# Reading an interface: mutations in a minibinder against an AtaL-like protein

The target was an AtaL-like protein from an unclassified Marinobacter, possibly one domain of it. The binder was an 83-residue minibinder.

Target sequence: MEFEHVVQVNDLKDASIPNLTRKQLWEGLVMRAEAPQHFVIGLGEFELDWQTDKRLKRSLELPGLVVDDLVTFNEGQFVHYEIIPTATVAGGSLTMTIEEPEPQNC

Starting binder sequence: ESKYEKIIKKMQELYDKGFSSEEILEKILEEFDDDDDDGPAVRIFIFYLNSAYAVLDFLKKKNGSPGKKASPLYLILTFRFKQ

Computed backbone of the complex, before any changes:
């Protein structure tokens, strides 16, 4: 089963709303993966084990359970989290994709 | 409507109202983190989704530039479940 949820990042109609560049968003997605202690509330201990410069294996101690995942970075495009199945966790995935429709040149 | 879809909708609603990621997480866990068969999967989903909103809020406060020109920009979250 697959679910897709779209989050609008920039609101071009309201100039008072902060906007991000694609590069800034990408750096944030990387930071979310590499520094989970800043974004995962209640995170206990965690371990990071870089497999390559584009693949990161993680072990995260969430409240009430431990999750292992394998993170794949496709620079500037997406970050894929593969959740490793265990006796208590069936596995699954999350992909976070940046979408920038056609440039607003017209 | 599935439990996951209800969580997504509620979390987006709270984010749009300006709640912090900690407030959102607390409200979502209180309402949706149940002792059902799917408890671990739902909890993982909640934490992974909540942290995505946390990074957006952080980036906008740190790096956001009000004013003129930016491209339309979207973050697509694609979840896959095993059965």
């Amino acid at each position: 089963m697959e679910f897709e949820h779209v989050v609008q990042v920039n609101d071009l109609k309201d100039a008072s709303i902060p906007n991000l560049t694609r590069k800034q968003l990408w750096e944030g997605l990387v930071m979310r993966a590499e520094a989970p202690q800043h974004f995962v509330i209640g995170l206990g201990e965690f371990e990071l084990d870089w497999q390559t410069d584009k693949r990161l294996k993680r072990s995260l101690e969430l409240p009430g359970l431990v999750v292992d995942d394998l993170v794949t970075f496709n620079e500037g495009q997406f970050v894929h989290y593969e959740i490793i199945p265990t006796a208590t966790v069936a596995g699954g995935s999350l992909t976070m994709t940046i979408e920038e429709p056609e440039p607003q040149n017209c | 409507e599935s439990k996951y879809e209800k969580i997504i909708k509620k979390m987006q609603e709270l984010y749009d109202k300006g709640f912090s990621s900690e407030e959102i997480l607390e409200k979502i866990l209180e309402e949706f983190d149940d002792d059902d068969d799917d408890g671990p999967a739902v909890r993982i989903f909640i934490f992974y989704l909540n942290s995505a909103y946390a990074v957006l809020d952080f980036l906008k406060k740190k790096n956001g530039s009000p004013g003129k020109k930016a491209s339309p920009l979207y973050l697509i979250l694609t979840f896959r479940f095993k059965q």

Each structure and each verdict below was a prediction model's reading of the interface, not a laboratory measurement.

The starting binder was modelled with its one strand, residues 74 to 81, running between two target strands. Backbone hydrogen bonds joined it to the target's M1, F3, H5 and V7 on one side and to S93, T95, T97 and E99 on the other. Helix 3 lay across a largely greasy surface that included the target's G28, F39 and L65. The loop after it followed the target's V9 to N19, while helices 1 and 2 touched only the edges, near F3, H5 and I41.

Each trial changed the incumbent, the best design so far, and only a design predicted to be better replaced it.

## Trial 1: F47Y/V55M/N63W/F81L

These four mutations were together predicted to improve binding, so all were carried forward. On helix 3, V55 had packed against the target's G28, R32 and F39; M55 kept those contacts and added L29. N63 had touched only Q24, whereas W63 also reached E27 and M31. Y47 stayed on L62 and P63, and L81 stayed on F3. The larger side chains at 55 and 63 may have helped by covering more surface.

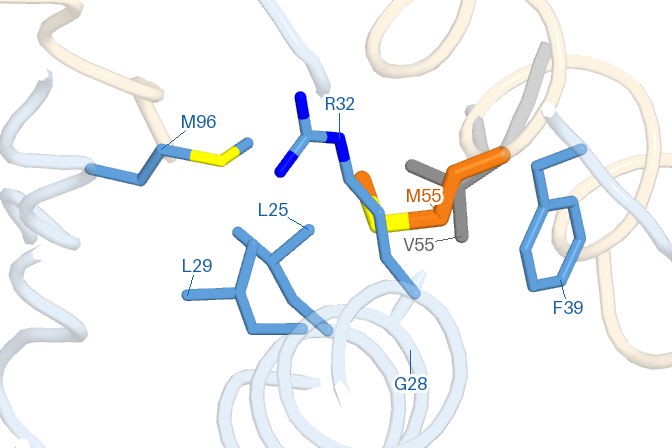
V55M, with the old side chain in gray, the new one in orange and target residues including G28, L29, R32 and F39 in blue. Here and below, any dashes link polar atoms that lie close in one sampled model; the text counts only contacts that most of the models share.

## Trial 2: S2N/I8R/A54P

This variant was expected to be a weaker binder, and the incumbent stayed. I8, on helix 1, had packed on the target's H5; R8 touched both F3 and H5. P54 kept A54's contact with F39, and residue 2 lay at the margin either way. Elsewhere, Y53 lost its packing on V7. A long, charged side chain may have suited the spot beside F3 and H5 poorly, though the three mutations were not separated.

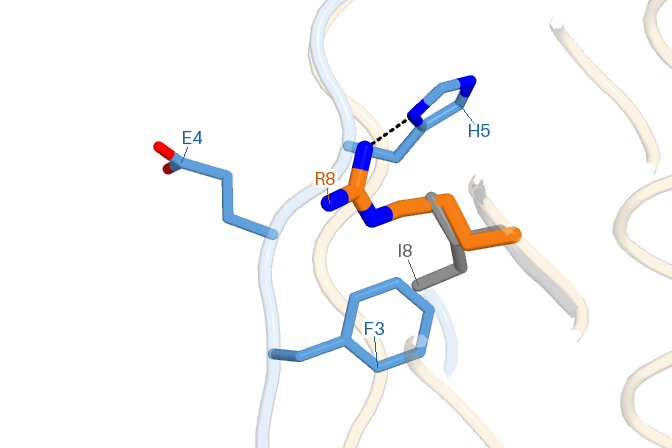
I8R, shown with the target's F3, E4 and H5.

## Trial 3: L56F/I76V/L81F

Binding was predicted to be impaired, so none of these mutations was kept. F56 gained packing on the target's V7, and V76 held the contacts of I76 with E4, V6, T97 and E99. F81 kept its backbone bond to M1 but no longer packed on F3. Nearby, Y53 lost both its hydrogen bond to H5 and its packing on V7. Those losses may have outweighed the gain at 56.

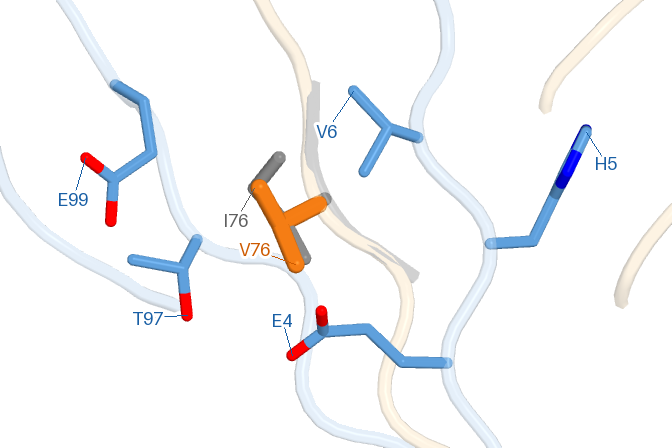
I76V, shown with the target's E4, H5, V6, T97 and E99.

## Trial 4: L25R/Y47N/L59H/R80E

The model expected a weaker binder, and the incumbent stood. On helix 3, L59 had packed on the target's L20, L25 and G28; H59 kept only G28 and picked up M31. N47 lost P63, while R25 still touched I41. On the strand, R80 had formed a salt bridge with the target's E2, which E80 could not. Placing a negative charge near an acidic residue was one likely cost among several.

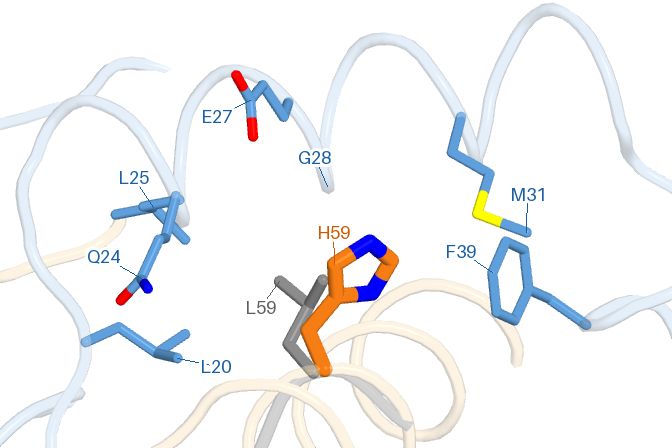
L59H, shown with target residues including L20, L25, G28 and M31.

## Trial 5: Y4P/P72L/T78R

This combination was predicted to bind about as well as the incumbent, which therefore remained. R78, on the strand, exchanged T78's packing on the target's E2 for a salt bridge with E4. However, R80 lost its own salt bridge with E2. P4 still packed on F3, and L72 kept L12 but let go of P101. The ionic gain and loss may have roughly cancelled.

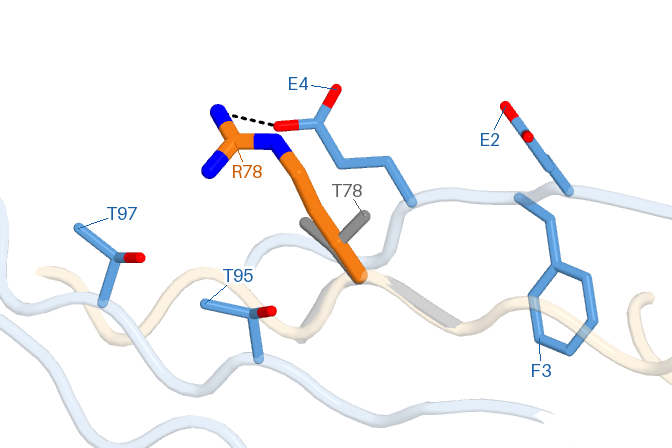
T78R, shown with the target's E2, F3, E4, T95 and T97.

## Trial 6: A70G/S71P/P72L

Little change was predicted, and the incumbent was retained. In the loop, S71 had hydrogen-bonded to the target's E100 through its side chain. P71 lost that bond, yet it still packed on E100 and kept its backbone bond to N10. G70 gave up A70's packing on N19, and L72 again held L12 without P101. The contacts did not show what made up for these losses.

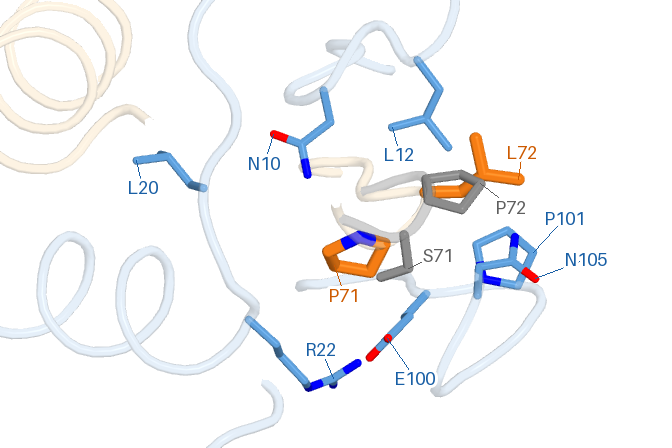
S71P and P72L, shown with target residues including N10, L12, E100 and P101.

## Trial 7: P66K/P72L/T78R

Here the model expected a stronger binder, and all three mutations were carried forward. P66 had only skimmed the target's loop; K66 packed on S16 and P18 and hydrogen-bonded to the backbone of S16. K60 gained a bond to the backbone of P18. R78 formed its salt bridge with E4, this time while R80 kept its own with E2. Added positive charge opposite acidic residues plausibly helped, although P66K and T78R were not tested apart.

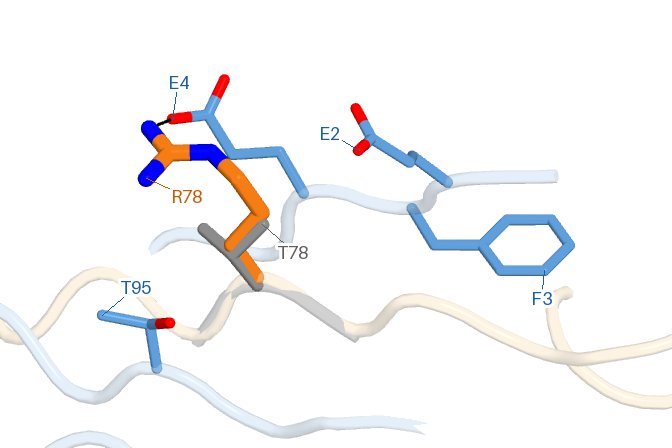
T78R in its second appearance, shown with the target's E2, F3, E4 and T95.

## Trial 8: Y4F/S71M/L73M

This variant was predicted to be a weaker binder than the new incumbent, which held its place. M73 kept every contact of L73 and added the target's L20, T21 and I98. M71, by contrast, lost both the hydrogen bond to E100 and the packing on it. F4 still packed on F3. Losing a polar partner for E100 may have mattered, but S71P had also lost that bond without a predicted penalty.

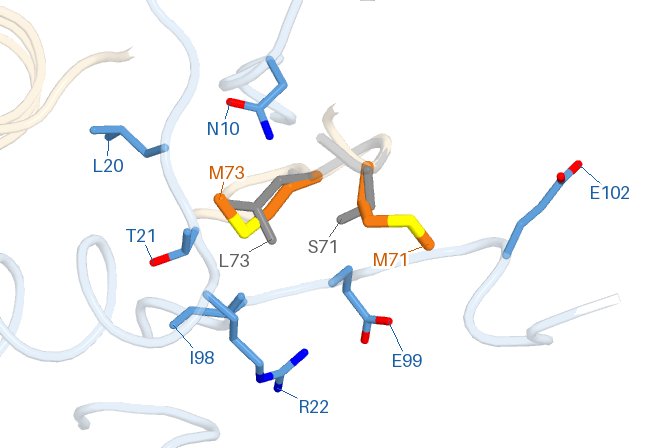
L73M and S71M, shown with target residues including N10, L20, T21 and I98.

## Trial 9: Y74F/R78D/F79L/Q83N

Predicted binding was essentially unchanged, so the incumbent stayed. F74 kept Y74's packing on the target's V6, Q8 and P101, which suggested that the tyrosine's hydroxyl was dispensable. L79 likewise held L94. D78 was the surprise: it replaced a salt bridge with a negative charge close to the target's E4. The contacts did not explain why this appeared to cost nothing.

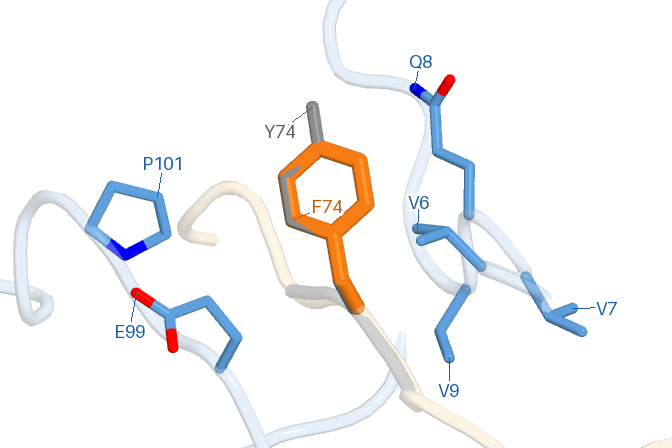
Y74F, shown with target residues including V6, Q8, E99 and P101.

## Trial 10: K9N/S65E/A70G

The model saw no real difference, and the incumbent remained. Residue 9, on helix 1, had no steady target contact before or after. E65 preserved the backbone pairing with the target's N19, as expected where the side chain was not the bonding group. G70 lost the packing on N19 and the backbone bond to Q104, while K69 gained a backbone bond to N19.

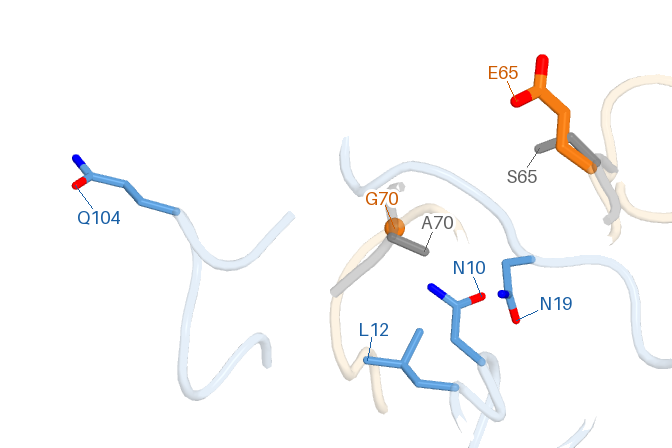
S65E and A70G, shown with the target's N10, L12, N19 and Q104.

## Trial 11: I8A/K9N/S21P

This design was predicted to improve binding and became the incumbent with all three mutations. A8 packed on the target's F3 as well as H5, while F45 gained F3 and L81 gained M1. There were losses too: Q12 let go of H5, and so did L77. N9 had no steady contact, and P21 stayed at the fringe near I41. A small, neutral side chain may have suited position 8 better than a bulky or charged one.

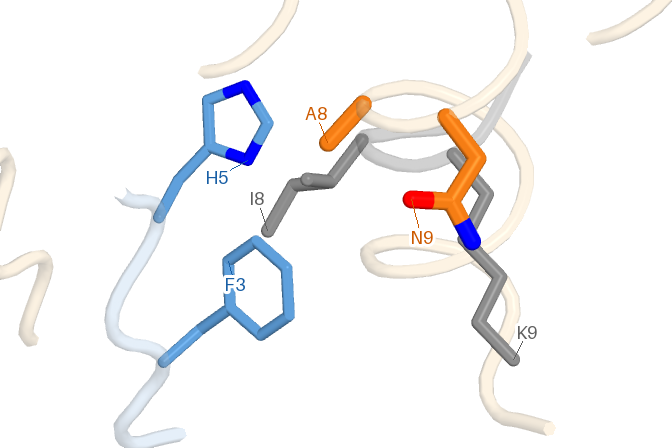
I8A and K9N, shown with the target's F3 and H5.

## Trial 12: Y4F/S65G/R78T/L81F

The expected result was a weaker binder, and the incumbent was kept. T78 returned to packing on the target's E2 and gave up the salt bridge with E4. F4 lost M1, F81 traded M1 for F3, and G65 kept its backbone pairing with N19. K82 also lost a backbone pairing with G91. The missing salt bridge was a reasonable suspect, though R78D had seemed harmless.

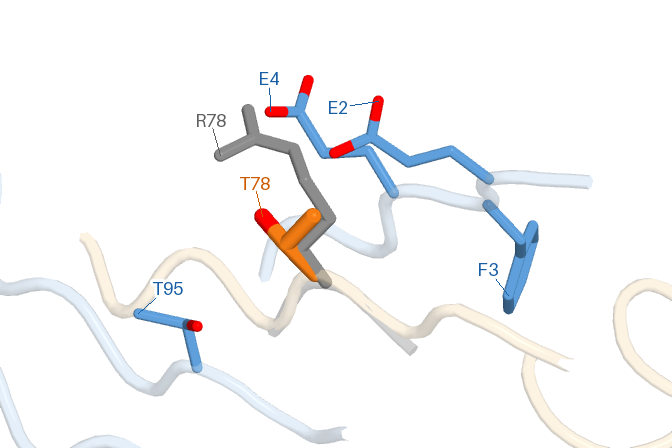
R78T, shown with the target's E2, F3, E4 and T95.

## Trial 13: F45I/G64N/Y74L/L75V

Binding was predicted to be impaired, so the incumbent stayed. L74 kept the target's V6, Q8 and P101 and added E99. V75 exchanged L29 for L25 while holding M96, and I45 remained on F3. N64 gained P18, but K66 lost it, and Y48 lost I83. With gains and losses so mixed, the contacts did not single out a cause.

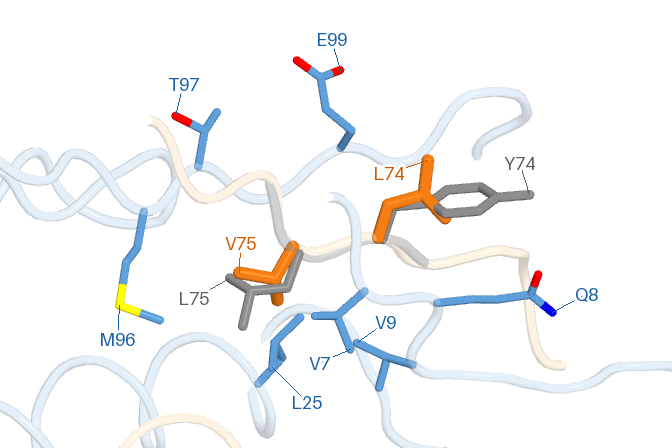
Y74L and L75V, shown with target residues including Q8, L25, M96 and E99.

## Trial 14: R43K/L73F/R78I

The model again expected a weaker binder, leaving the incumbent in place. K43 preserved R43's hydrogen bond to the backbone of the target's P63 and its packing on L65. F73 gained T21 but lost N10 and L25. I78 packed on E4 without the salt bridge. The poorer fit at 73 and the lost charge pairing at 78 may both have contributed.

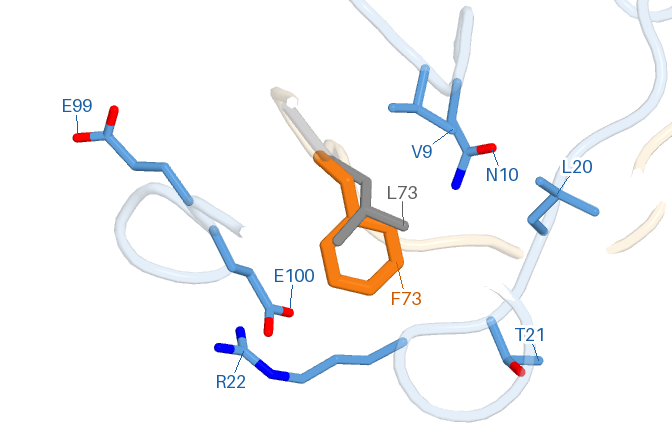
L73F, shown with target residues including V9, N10, T21, R22 and E100.

## Trial 15: D16N/F19Y/S65E

No meaningful change was predicted, and the incumbent stood. Residues 16 and 19 had no steady target contact in either version. E65 once more kept the backbone pairing with the target's N19. Q12 gained packing on H5 and a hydrogen bond to the backbone of V6, without a visible benefit.

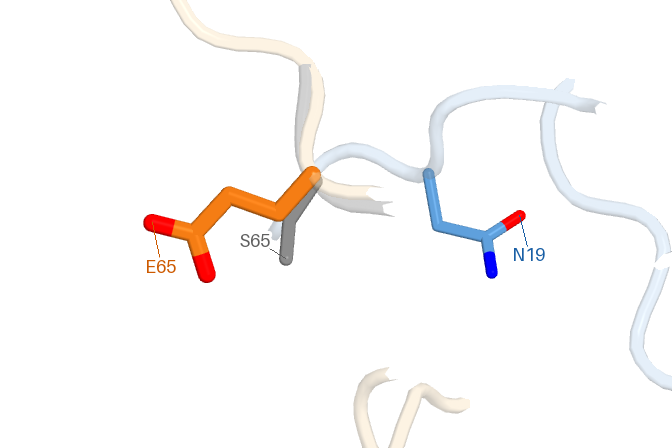
S65E, shown with the target's N19.

## Trial 16: Y4R/L25R/L73Y/L77H

This variant was expected to be a far weaker binder, and the incumbent was retained. R4 lost the target's M1. R25 and H77 each gained a hydrogen bond to target backbone, at I41 and H5 respectively, but H77 lost L94. Y73 exchanged N10 for T21, and L75 lost M96. Placing polar or charged groups at several greasy positions probably cost more than the new bonds returned.

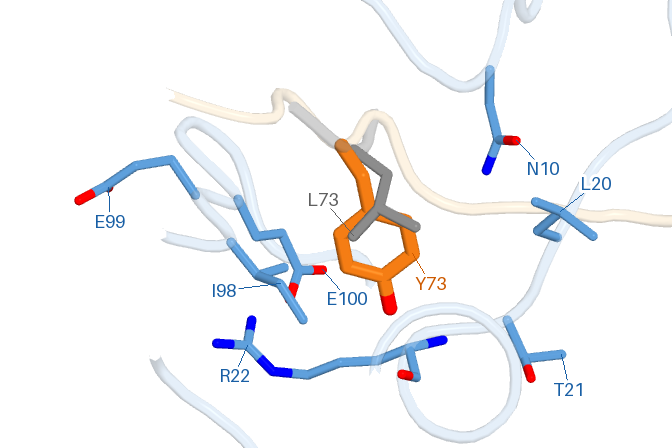
L73Y, shown with target residues including N10, T21, R22 and E100.

## Trial 17: Y4F/W63F/L72I

Predicted binding was about level, so nothing was carried forward. F63 kept the target's Q24 but lost E27 and M31, the contacts that W63 had brought. I72 held L12 and gained P101, while F4 kept M1 and lost F3. The gain at 72 may have offset some of the loss at 63.

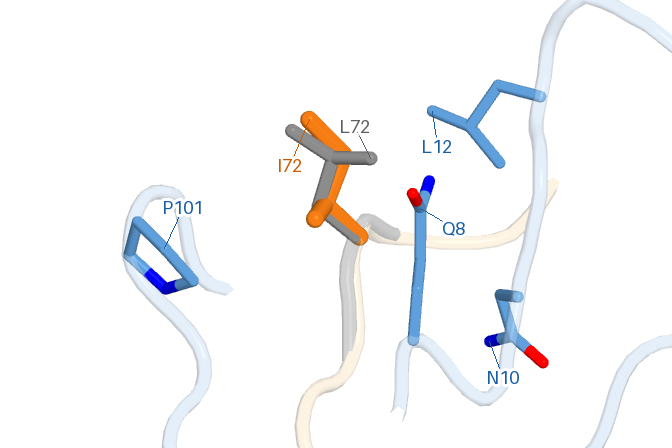
L72I, shown with the target's Q8, N10, L12 and P101.

## Trial 18: E22K/Y74F/I76R

The model predicted no clear change, and the incumbent stayed. R76 retained I76's packing and formed salt bridges with the target's E4 and E99. K22 still touched I41, and F74 again matched Y74. Meanwhile, L73 lost V9 and L25 and gained T21. That lost packing may have balanced the new ionic contacts.

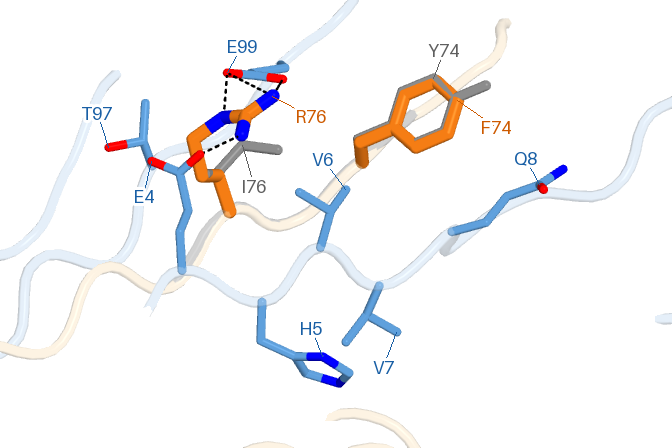
Y74F and I76R, shown with target residues including E4, V6, Q8 and E99.

## The best design overall

The best design was the one from trial 11. It differed from the start by I8A/K9N/S21P/F47Y/V55M/N63W/P66K/P72L/T78R/F81L, and was predicted to be a far stronger binder.

Best binder sequence: ESKYEKIANKMQELYDKGFSPEEILEKILEEFDDDDDDGPAVRIFIYYLNSAYAMLDFLKKKWGSKGKKASLLYLILRFRLKQ

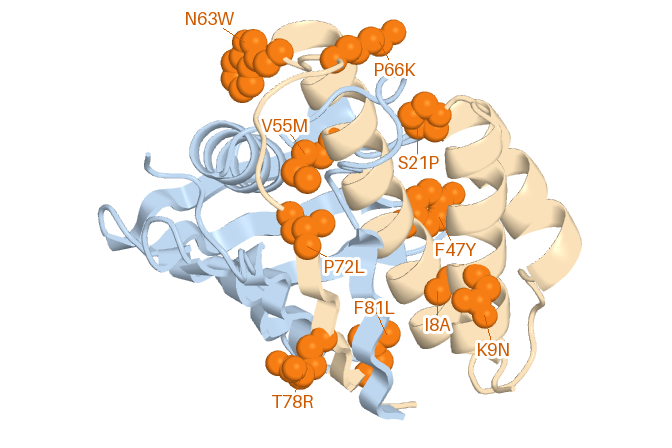
The whole final complex, with the target in pale blue, the binder in pale orange and the side chains that differ from the start as orange spheres.

## What this target wants from a binder

The predictions favored a strand at 74 to 81 that paired with target strands on both sides. Its side chains had distinct jobs. Leucines at 75 and 77 covered greasy residues such as the target's M96. R80 faced E2, and R78 faced E4. Arginine at 78 appeared in a winning combination, and threonine and isoleucine there in losing ones, but the tolerated aspartate left its value uncertain. Leucine was the better-supported choice at 81, since both returns to phenylalanine came in weaker variants. At 74, phenylalanine served as well as tyrosine.

On helix 3, the predictions favored large, mostly greasy side chains: M55, F58, L59 and W63 against the target's helical surface, with Y47 near P63. W63 was not strictly required, as phenylalanine was tolerated. Position 8, on helix 1, seemed to prefer something small and neutral.

In the loop, L73 sat in a pocket-like cluster of target residues, V9, N10, R22, L25 and E100. Methionine, phenylalanine and tyrosine there all fell in weaker combinations. K66 offered a useful polar reach to the target's loop, and position 72 accepted leucine or isoleucine. At 65, the backbone made the contact, so glutamate was tolerated.

The predictions advised against negative charge at 80, and against polar or charged replacements at greasy positions such as 25, 59 and 77. Because mutations came in groups, these single-position lessons remain inferences, and whether any of these designs truly binds is unknown.